Student: What surface does this nanobody cover on its target, a peptidase metallopeptidase domain-containing protein from Okeania?

The target sequence is: MFALLAIKNIFHPLFTLPSFVIMYDILTGLALSPNATYGYDNSITPQLQALFNNTFNYIENRTYLDFQQVDYNTAEIKISIDSNTPYLGYAYFPGDRPINSDIFLSDELLYVENQYLQQYVISHEVVHAIGLNHTVRQDSVVSEVIDLNSLNLFPTAFDLWAIETNYLISQF

The starting nanobody is: QLQLVESGGGLVQAGGSLRLSCTASGSTRLMGWFRQGPGKEREFVAIIGLSDGFTYYVDSVKGRFTISRDNAKNTLYLQMNSLKSEDTAVYYCAAISYSNPSKSYWGKGTRVTVSS

Computed backbone of the complex, before any changes:
């Protein structure tokens, strides 16, 4: 079964690109604080929560980020379903917008039989919510080039390094 | 509290070379170089990761600059070759520490002037 994978992050039109942010294709200069919180609404199944937890644990063991699960309504990263999206998932960059760092999954993803594709989409959107844009590099979970036979299920060494670089840029 | 002290800045002719150093007072998980030229925005230059020495460079310095680290001396280096007038800037060392990963640490900077 082929699933339509719509992975382009929605780059919000209210972001004029500050000149210091434009220097790198993957780096935005918008970063989560080290103690980030996340929460699931009732639409996110225990199975999908486990896939998110895999990604959050992978990142916090390898970067400056320390994730804590909290109630959805108080979370910085709010995770829910969007039944009207043409994408399998999308996320917002960190910032001072009302829905910044929020992650939305398609209800079509709930029925995808390929758990590797589910894990890939979740890792892809989490990395966007952390502040990484798409890249032309193939060794990234946010690559513009997708090979469904060779998915990166977790942030690559390049992604992990970019997460920390993005944070340093956000502090300069 | 982690402290970073840069050195090695100075005046150099275009095409020349210069080596910057940054000594950290404690263990770091990530170190890098940033710069700000006259009338320009702050710019990422190069960064080196903690575990496997992964490096990343801004496109304008690729092939000319080399970042490295001496773990025994807690010292970060930036070897700058084939310098251009566009490289004129104050260069800052930055780090994330193990002991307080929620805080970034920055040196006071070292000035590099590239003359034509």
């Amino acid at each position: 079964m082929f699933a339509l994978l719509a992975i382009k992050n929605i780059f919000h039109p209210l972001f004029t690109l500050p000149s210091f942010v434009i220097m790198y294709d993957i780096l935005t200069g918008l970063a989560l604080s080290p103690n980030a919180t996340y929460g699931y609404d009732n639409s996110i199944t225990p199975q999908l929560q486990a896939l998110f937890n895999n990604t959050f644990n992978y990142i916090e063991n390898r970067t400056y980020l320390d994730f804590q699960q909290v109630d959805y309504n108080t979370a910085e990263i709010k995770i829910s379903i969007d039944s009207n999206t043409p994408y399998l998932g999308y996320a917002y960059f960190p910032g001072d917008r009302p829905i910044n760092s929020d992650i939305f999954l398609s209800d079509e993803l709930l029925y995808v039989e390929n758990q590797y594709l589910q894990q890939y989409v979740i890792s892809h959107e989490v990395v966007h919510a952390i502040g990484l844009n798409h890249t032309v590099r193939q060794d990234s979970v946010v690559s513009e080039v997708i090979d469904l036979n060779s998915l990166n299920l977790f942030p690559t060494a390049f992604d992990l390094w970019a997460i920390e670089t993005n944070y340093l840029i956000s502090q300069f | 509290q982690l402290q970073l002290v840069e050195s090695g800045g100075g005046l150099v002719q275009a095409g020349g070379s210069l080596r910057l150093s940054c000594t950290a007072s404690g263990s770091t998980r990530l170190m890098g170089w940033f710069r700000q030229g006259p009338g320009k925005e702050r710019e990422f230059v190069a960064i080196i990761g903690l575990s496997d020495g992964f490096t990343y460079y801004v496109d304008s310095v690729k092939g000319r600059f080399t970042i490295s680290r001496d773990n025994a001396k807690n010292t970060l280096y930036l070897q700058m070759n084939s310098l251009k007038s566009e490289d004129t800037a104050v260069y800052y060392c930055a780090a994330i520490s193990y002991s307080n990963p929620s805080k970034s640490y920055w040196g006071k900077g070292t000035r590099v002037t590239v003359s034509s």

Tutor: It covers a largely hydrophobic helical stretch near the end of the target chain, including F158, W161, E164, L168 and I169, along with the target's loop residues P34 and F172. Numbering runs sequentially along each chain, without an antibody scheme. All structures and outcomes here are computed, and none is confirmed by measurement.

Student: True or false: with G49->D, the binder no longer binds as well as the starting design.

Tutor: True, it is predicted to bind far less well. Binder G49 only grazes target W161, and the mutant has no reliable placement. There may be too little room for a charged side chain there.

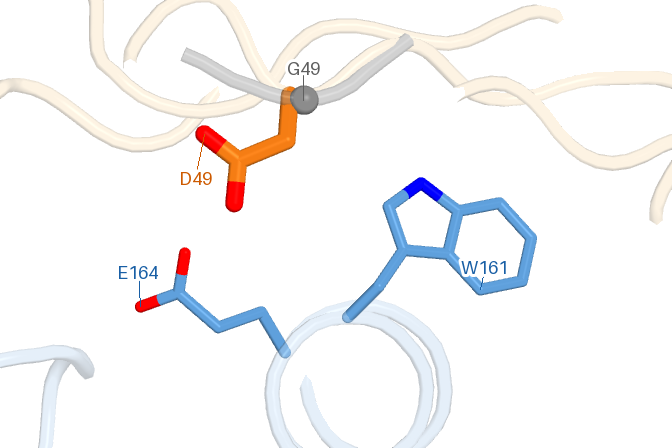
G49->D laid onto the earlier pose, with the old residue gray, the new one orange, and target W161 and E164 blue. Throughout, dashed lines are the polar contacts of just the one model drawn; the text follows the consensus of the predictions, so the two can differ.

Student: How does F54->A alter recognition of the target?

Tutor: Predicted recognition worsens sharply. Binder F54 rests against target F158 and W161, whereas alanine leaves the binding arrangement uncertain. A methyl group probably cannot replace a ring in that aromatic cluster.

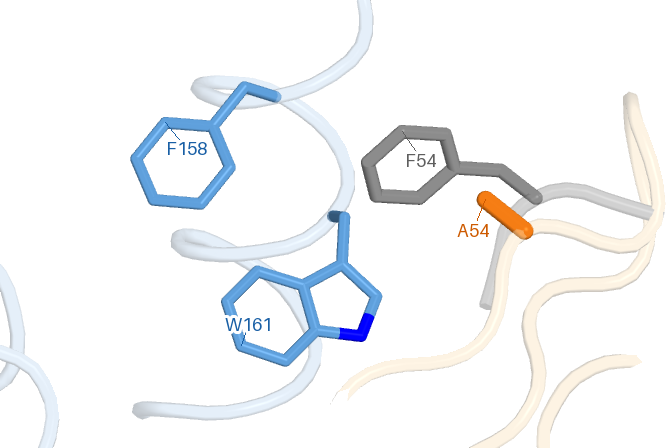
F54->A with target F158 and W161.

Student: Does binding rise after I47->L?

Tutor: No, it is predicted to fall, so the starting design remains the current lead. Binder I47 lies against target T165 and L168, but no dependable pose emerges with leucine. Both are hydrophobic and equal in size, which suggests that the branch point matters.

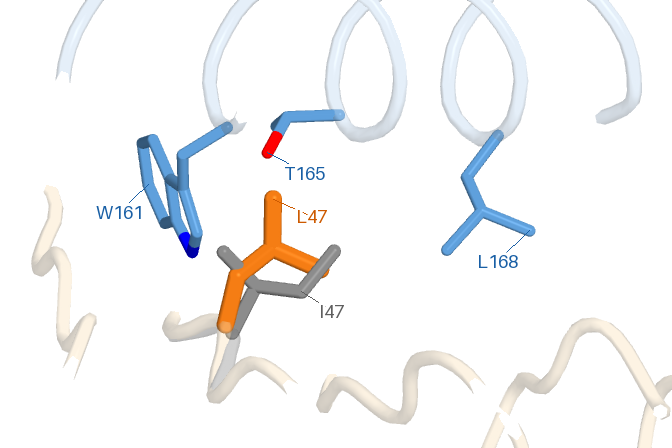
I47->L laid onto the earlier pose, with target W161, T165 and L168.

Student: Would S102->Q count as an affinity-maturing change?

Tutor: Yes, predicted affinity improves, and this mutant becomes the current lead. Binder S102 touches target P34 and makes a backbone hydrogen bond to target Y167. Glutamine keeps both, settles against target Y64, and hydrogen-bonds to that residue's backbone and to target D66. Its longer amide side chain seems to bring more polar partners within reach. Elsewhere, binder L30 picks up target W161, and binder I96 trades target Y167 for E164.

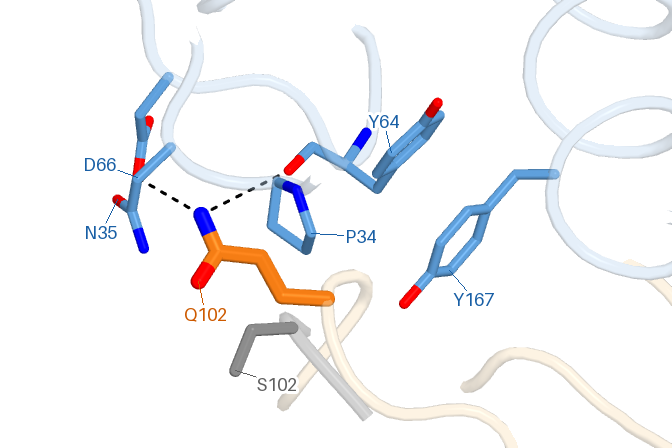
S102->Q with target P34, N35, Y64, D66 and Y167.

Student: Does F54->R weaken or strengthen binding?

Tutor: It weakens predicted binding. In the current lead, binder F54 meets target A157, F158 and W161. Arginine instead forms a salt bridge with target E164, and the nanobody sits differently. The charge pair apparently does not repay the lost aromatic packing.

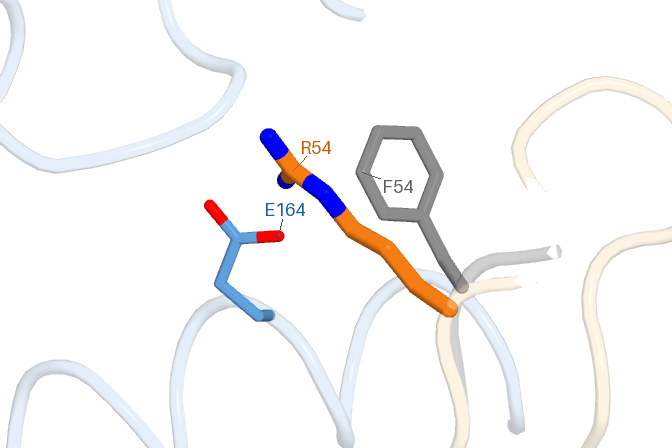
F54->R with target E164, the old binder laid onto the new pose.

Student: True or false: with P101->M, the binder falls short of the current lead.

Tutor: True, it is expected to bind less well. Binder P101 touches target Y64, and methionine reaches target T63 too, but binder Q102 loses its hydrogen bond to target D66. Proline's rigidity may help position its neighbor.

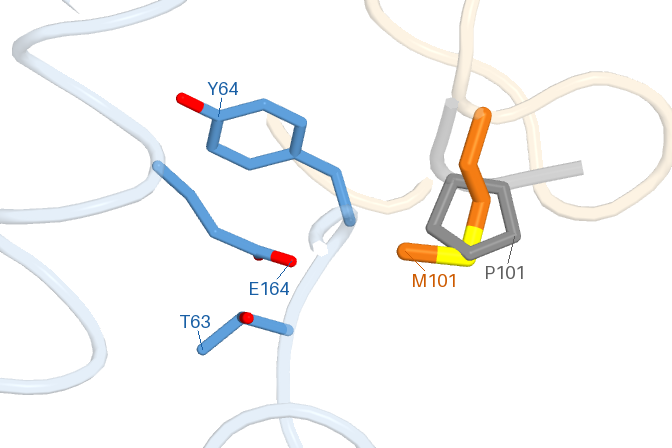
P101->M with target T63, Y64 and E164.

Student: What does L30->I do to recognition?

Tutor: Modelled recognition improves, and I30 joins Q102 in the current lead. Binder L30 contacts target W161, E164, T165 and L168, while isoleucine keeps only W161 and E164. The contacts alone do not explain the gain.

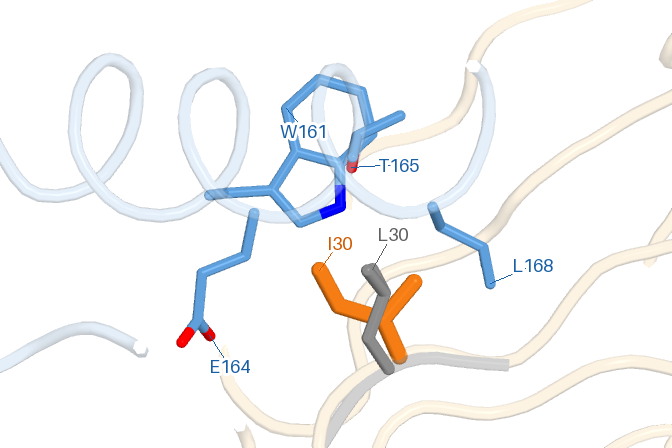
L30->I with target W161, E164, T165 and L168.

Student: Can you determine whether binding rises after Q102->L?

Tutor: It falls steeply in the prediction. Leucine keeps the contact with target P34 and the backbone bond to target Y167, but gives up all of glutamine's interactions with target Y64 and D66. A side chain unable to hydrogen-bond probably suits this polar spot poorly. Binder R29 also loses its packing against target E164, while binder D52 gains target W161.

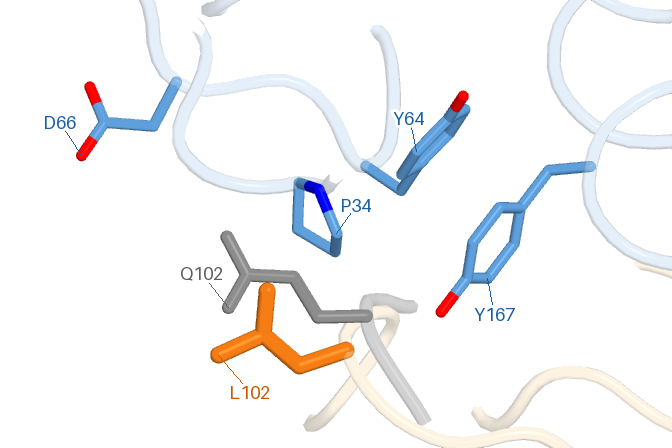
Q102->L with target P34, Y64, D66 and Y167.

Student: Would going back with Q102->S mature affinity?

Tutor: No, it erodes predicted affinity, so Q102 stays. Serine retains target P34 and Y167, and here even bonds to the backbone of target Y64. It lacks glutamine's packing against Y64 and its bond to target D66, which plausibly accounts for the drop. Binder W106 also loses target L168, and binder D52 gains target W161.

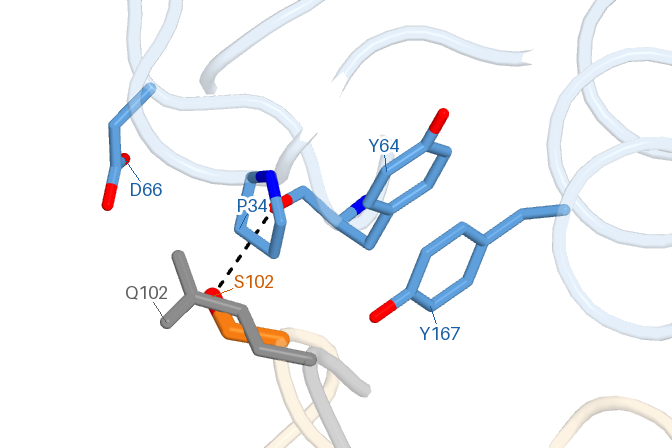
Q102->S with target P34, Y64, D66 and Y167.

Student: Is binding stronger or weaker with F54->I?

Tutor: Much weaker, by prediction. The binder's phenylalanine covers target A157, F158 and W161, whereas this mutant cannot be placed with confidence. Hydrophobicity alone seems insufficient here.

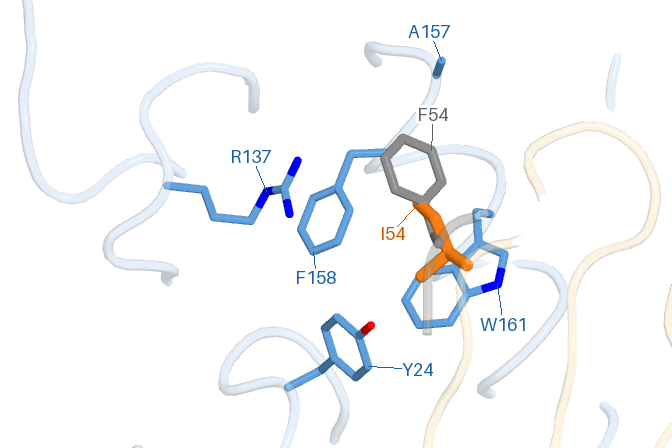
F54->I with target Y24, R137, A157, F158 and W161.

Student: True or false: after I96->N, the binder no longer matches the current lead.

Tutor: True, computed binding is far poorer. Binder I96 presses against target E164 and L168, which asparagine hardly reaches. Binder R29, Y92 and A94 also lose packing against target E164, F172 and L168, respectively. A polar amide is probably a poor partner for the target's leucine.

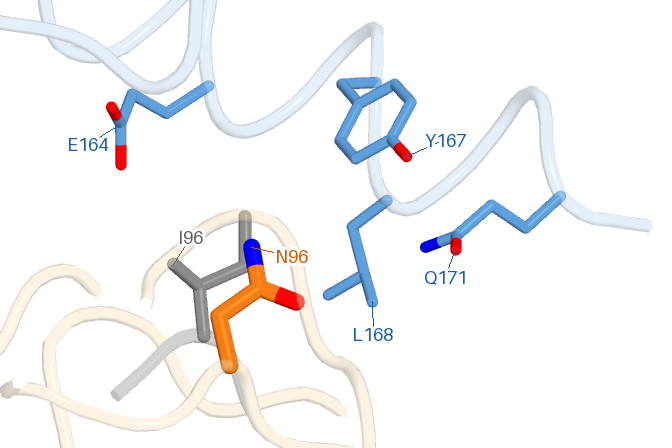
I96->N with target E164, Y167, L168 and Q171.

Student: How does P101->F affect the way the binder recognizes the target?

Tutor: Recognition is predicted to worsen greatly. Phenylalanine touches target Y64 as proline does, but the wider interface shifts. Binder R29, I30 and I47 lose packing against target E164, W161 and I169, respectively, though binder I47 and D52 find new contacts on the helix. As with methionine, losing proline may unsettle the binder's loop.

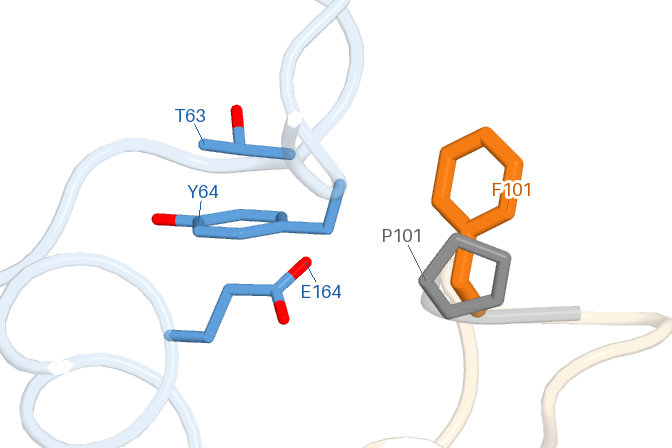
P101->F with target T63, Y64 and E164.

Student: Does binding go up after S104->P?

Tutor: Yes, predicted binding rises, and the current lead now carries P104 alongside I30 and Q102. Binder S104 touches only target Q171, while proline also lies against target Y167 and L168. Its nonpolar ring likely fits this end of the helix and may stiffen the binder's loop.

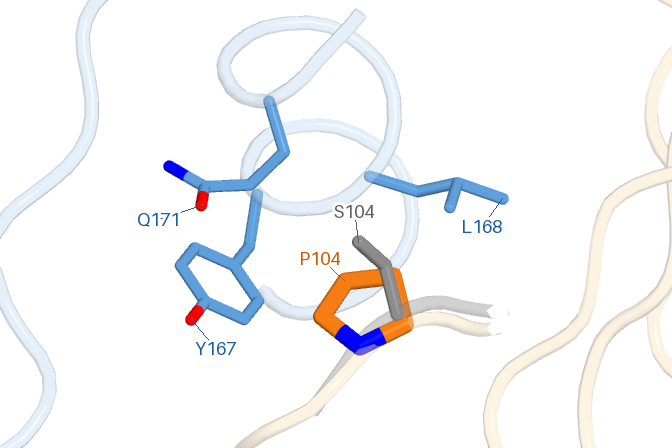
S104->P with target Y167, L168 and Q171.

Student: Is I30->A an affinity-maturing change?

Tutor: No, expected affinity erodes severely. Binder I30 leans on target W161 and E164, but alanine makes no lasting contact, presumably because it is too short. Binder I47 shifts from target I169 toward W161 and L168, binder Y92 loses target F172, and binder Q102 loses its bond to the backbone of target Y64.

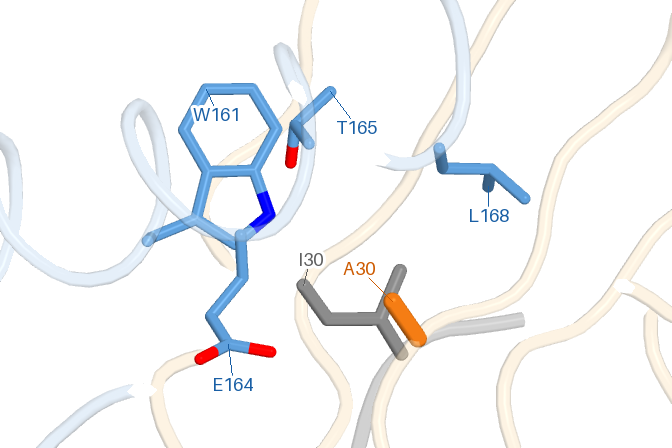
I30->A with target W161, E164, T165 and L168.

Student: Does F54->L strengthen or weaken binding?

Tutor: It greatly weakens modelled binding. Where binder F54 sits against target A157, F158 and W161, leucine merely brushes the first two. Among other shifts, binder F44 and I47 lose target I169, and binder Y56 trades target L27 for F158. Together with the other substitutions here, this suggests a need for a broad, flat ring.

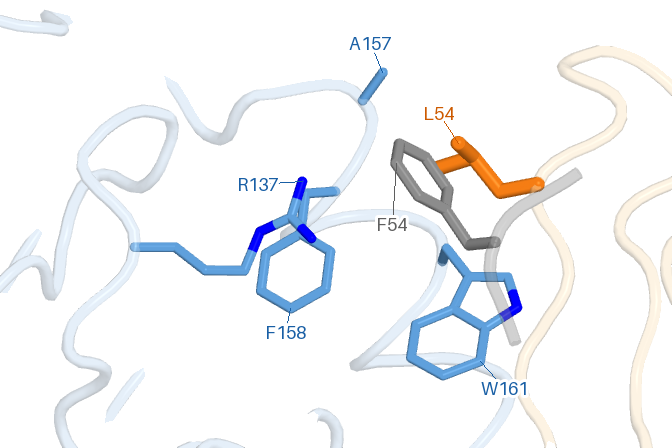
F54->L with target R137, A157, F158 and W161.

Student: Which design ranks highest overall?

Tutor: The one combining L30->I, S102->Q and S104->P. It has a confidently modelled interface and is predicted to bind far better than the start.

Its sequence is: QLQLVESGGGLVQAGGSLRLSCTASGSTRIMGWFRQGPGKEREFVAIIGLSDGFTYYVDSVKGRFTISRDNAKNTLYLQMNSLKSEDTAVYYCAAISYSNPQKPYWGKGTRVTVSS

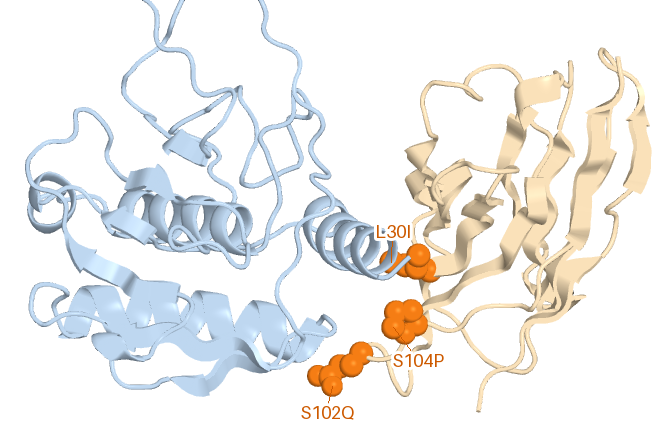
The whole final complex, with the target pale blue, the binder pale orange, and side chains that differ from the start as orange spheres.

Student: What does this target want from a binder?

Tutor: The predictions favor closely fitted nonpolar side chains along the target's helix. That means phenylalanine at binder position 54 for target A157, F158 and W161, isoleucines at binder positions 30, 47 and 96 for the stretch from target W161 to I169, and proline at binder position 104 for target Y167, L168 and Q171. Beside the helix, they favor binder P101 against target Y64, and binder Q102 hydrogen-bonding to target Y64 and D66.

The model also has binder R29 in a salt bridge with target E164, binder Y56 bonding to target D25, and binder F34, F44 and W106 covering the target's hydrophobic end, though no mutant tests those positions.

The predictions disfavor replacing the binder's F54 ring with an aliphatic or charged side chain, putting aspartate at G49, shrinking I30, making I96 polar, exchanging P101 for a bulky residue, or removing the Q102 amide. Shape deserves as much care as hydrophobicity, since even leucine ranks below isoleucine at binder positions 30 and 47.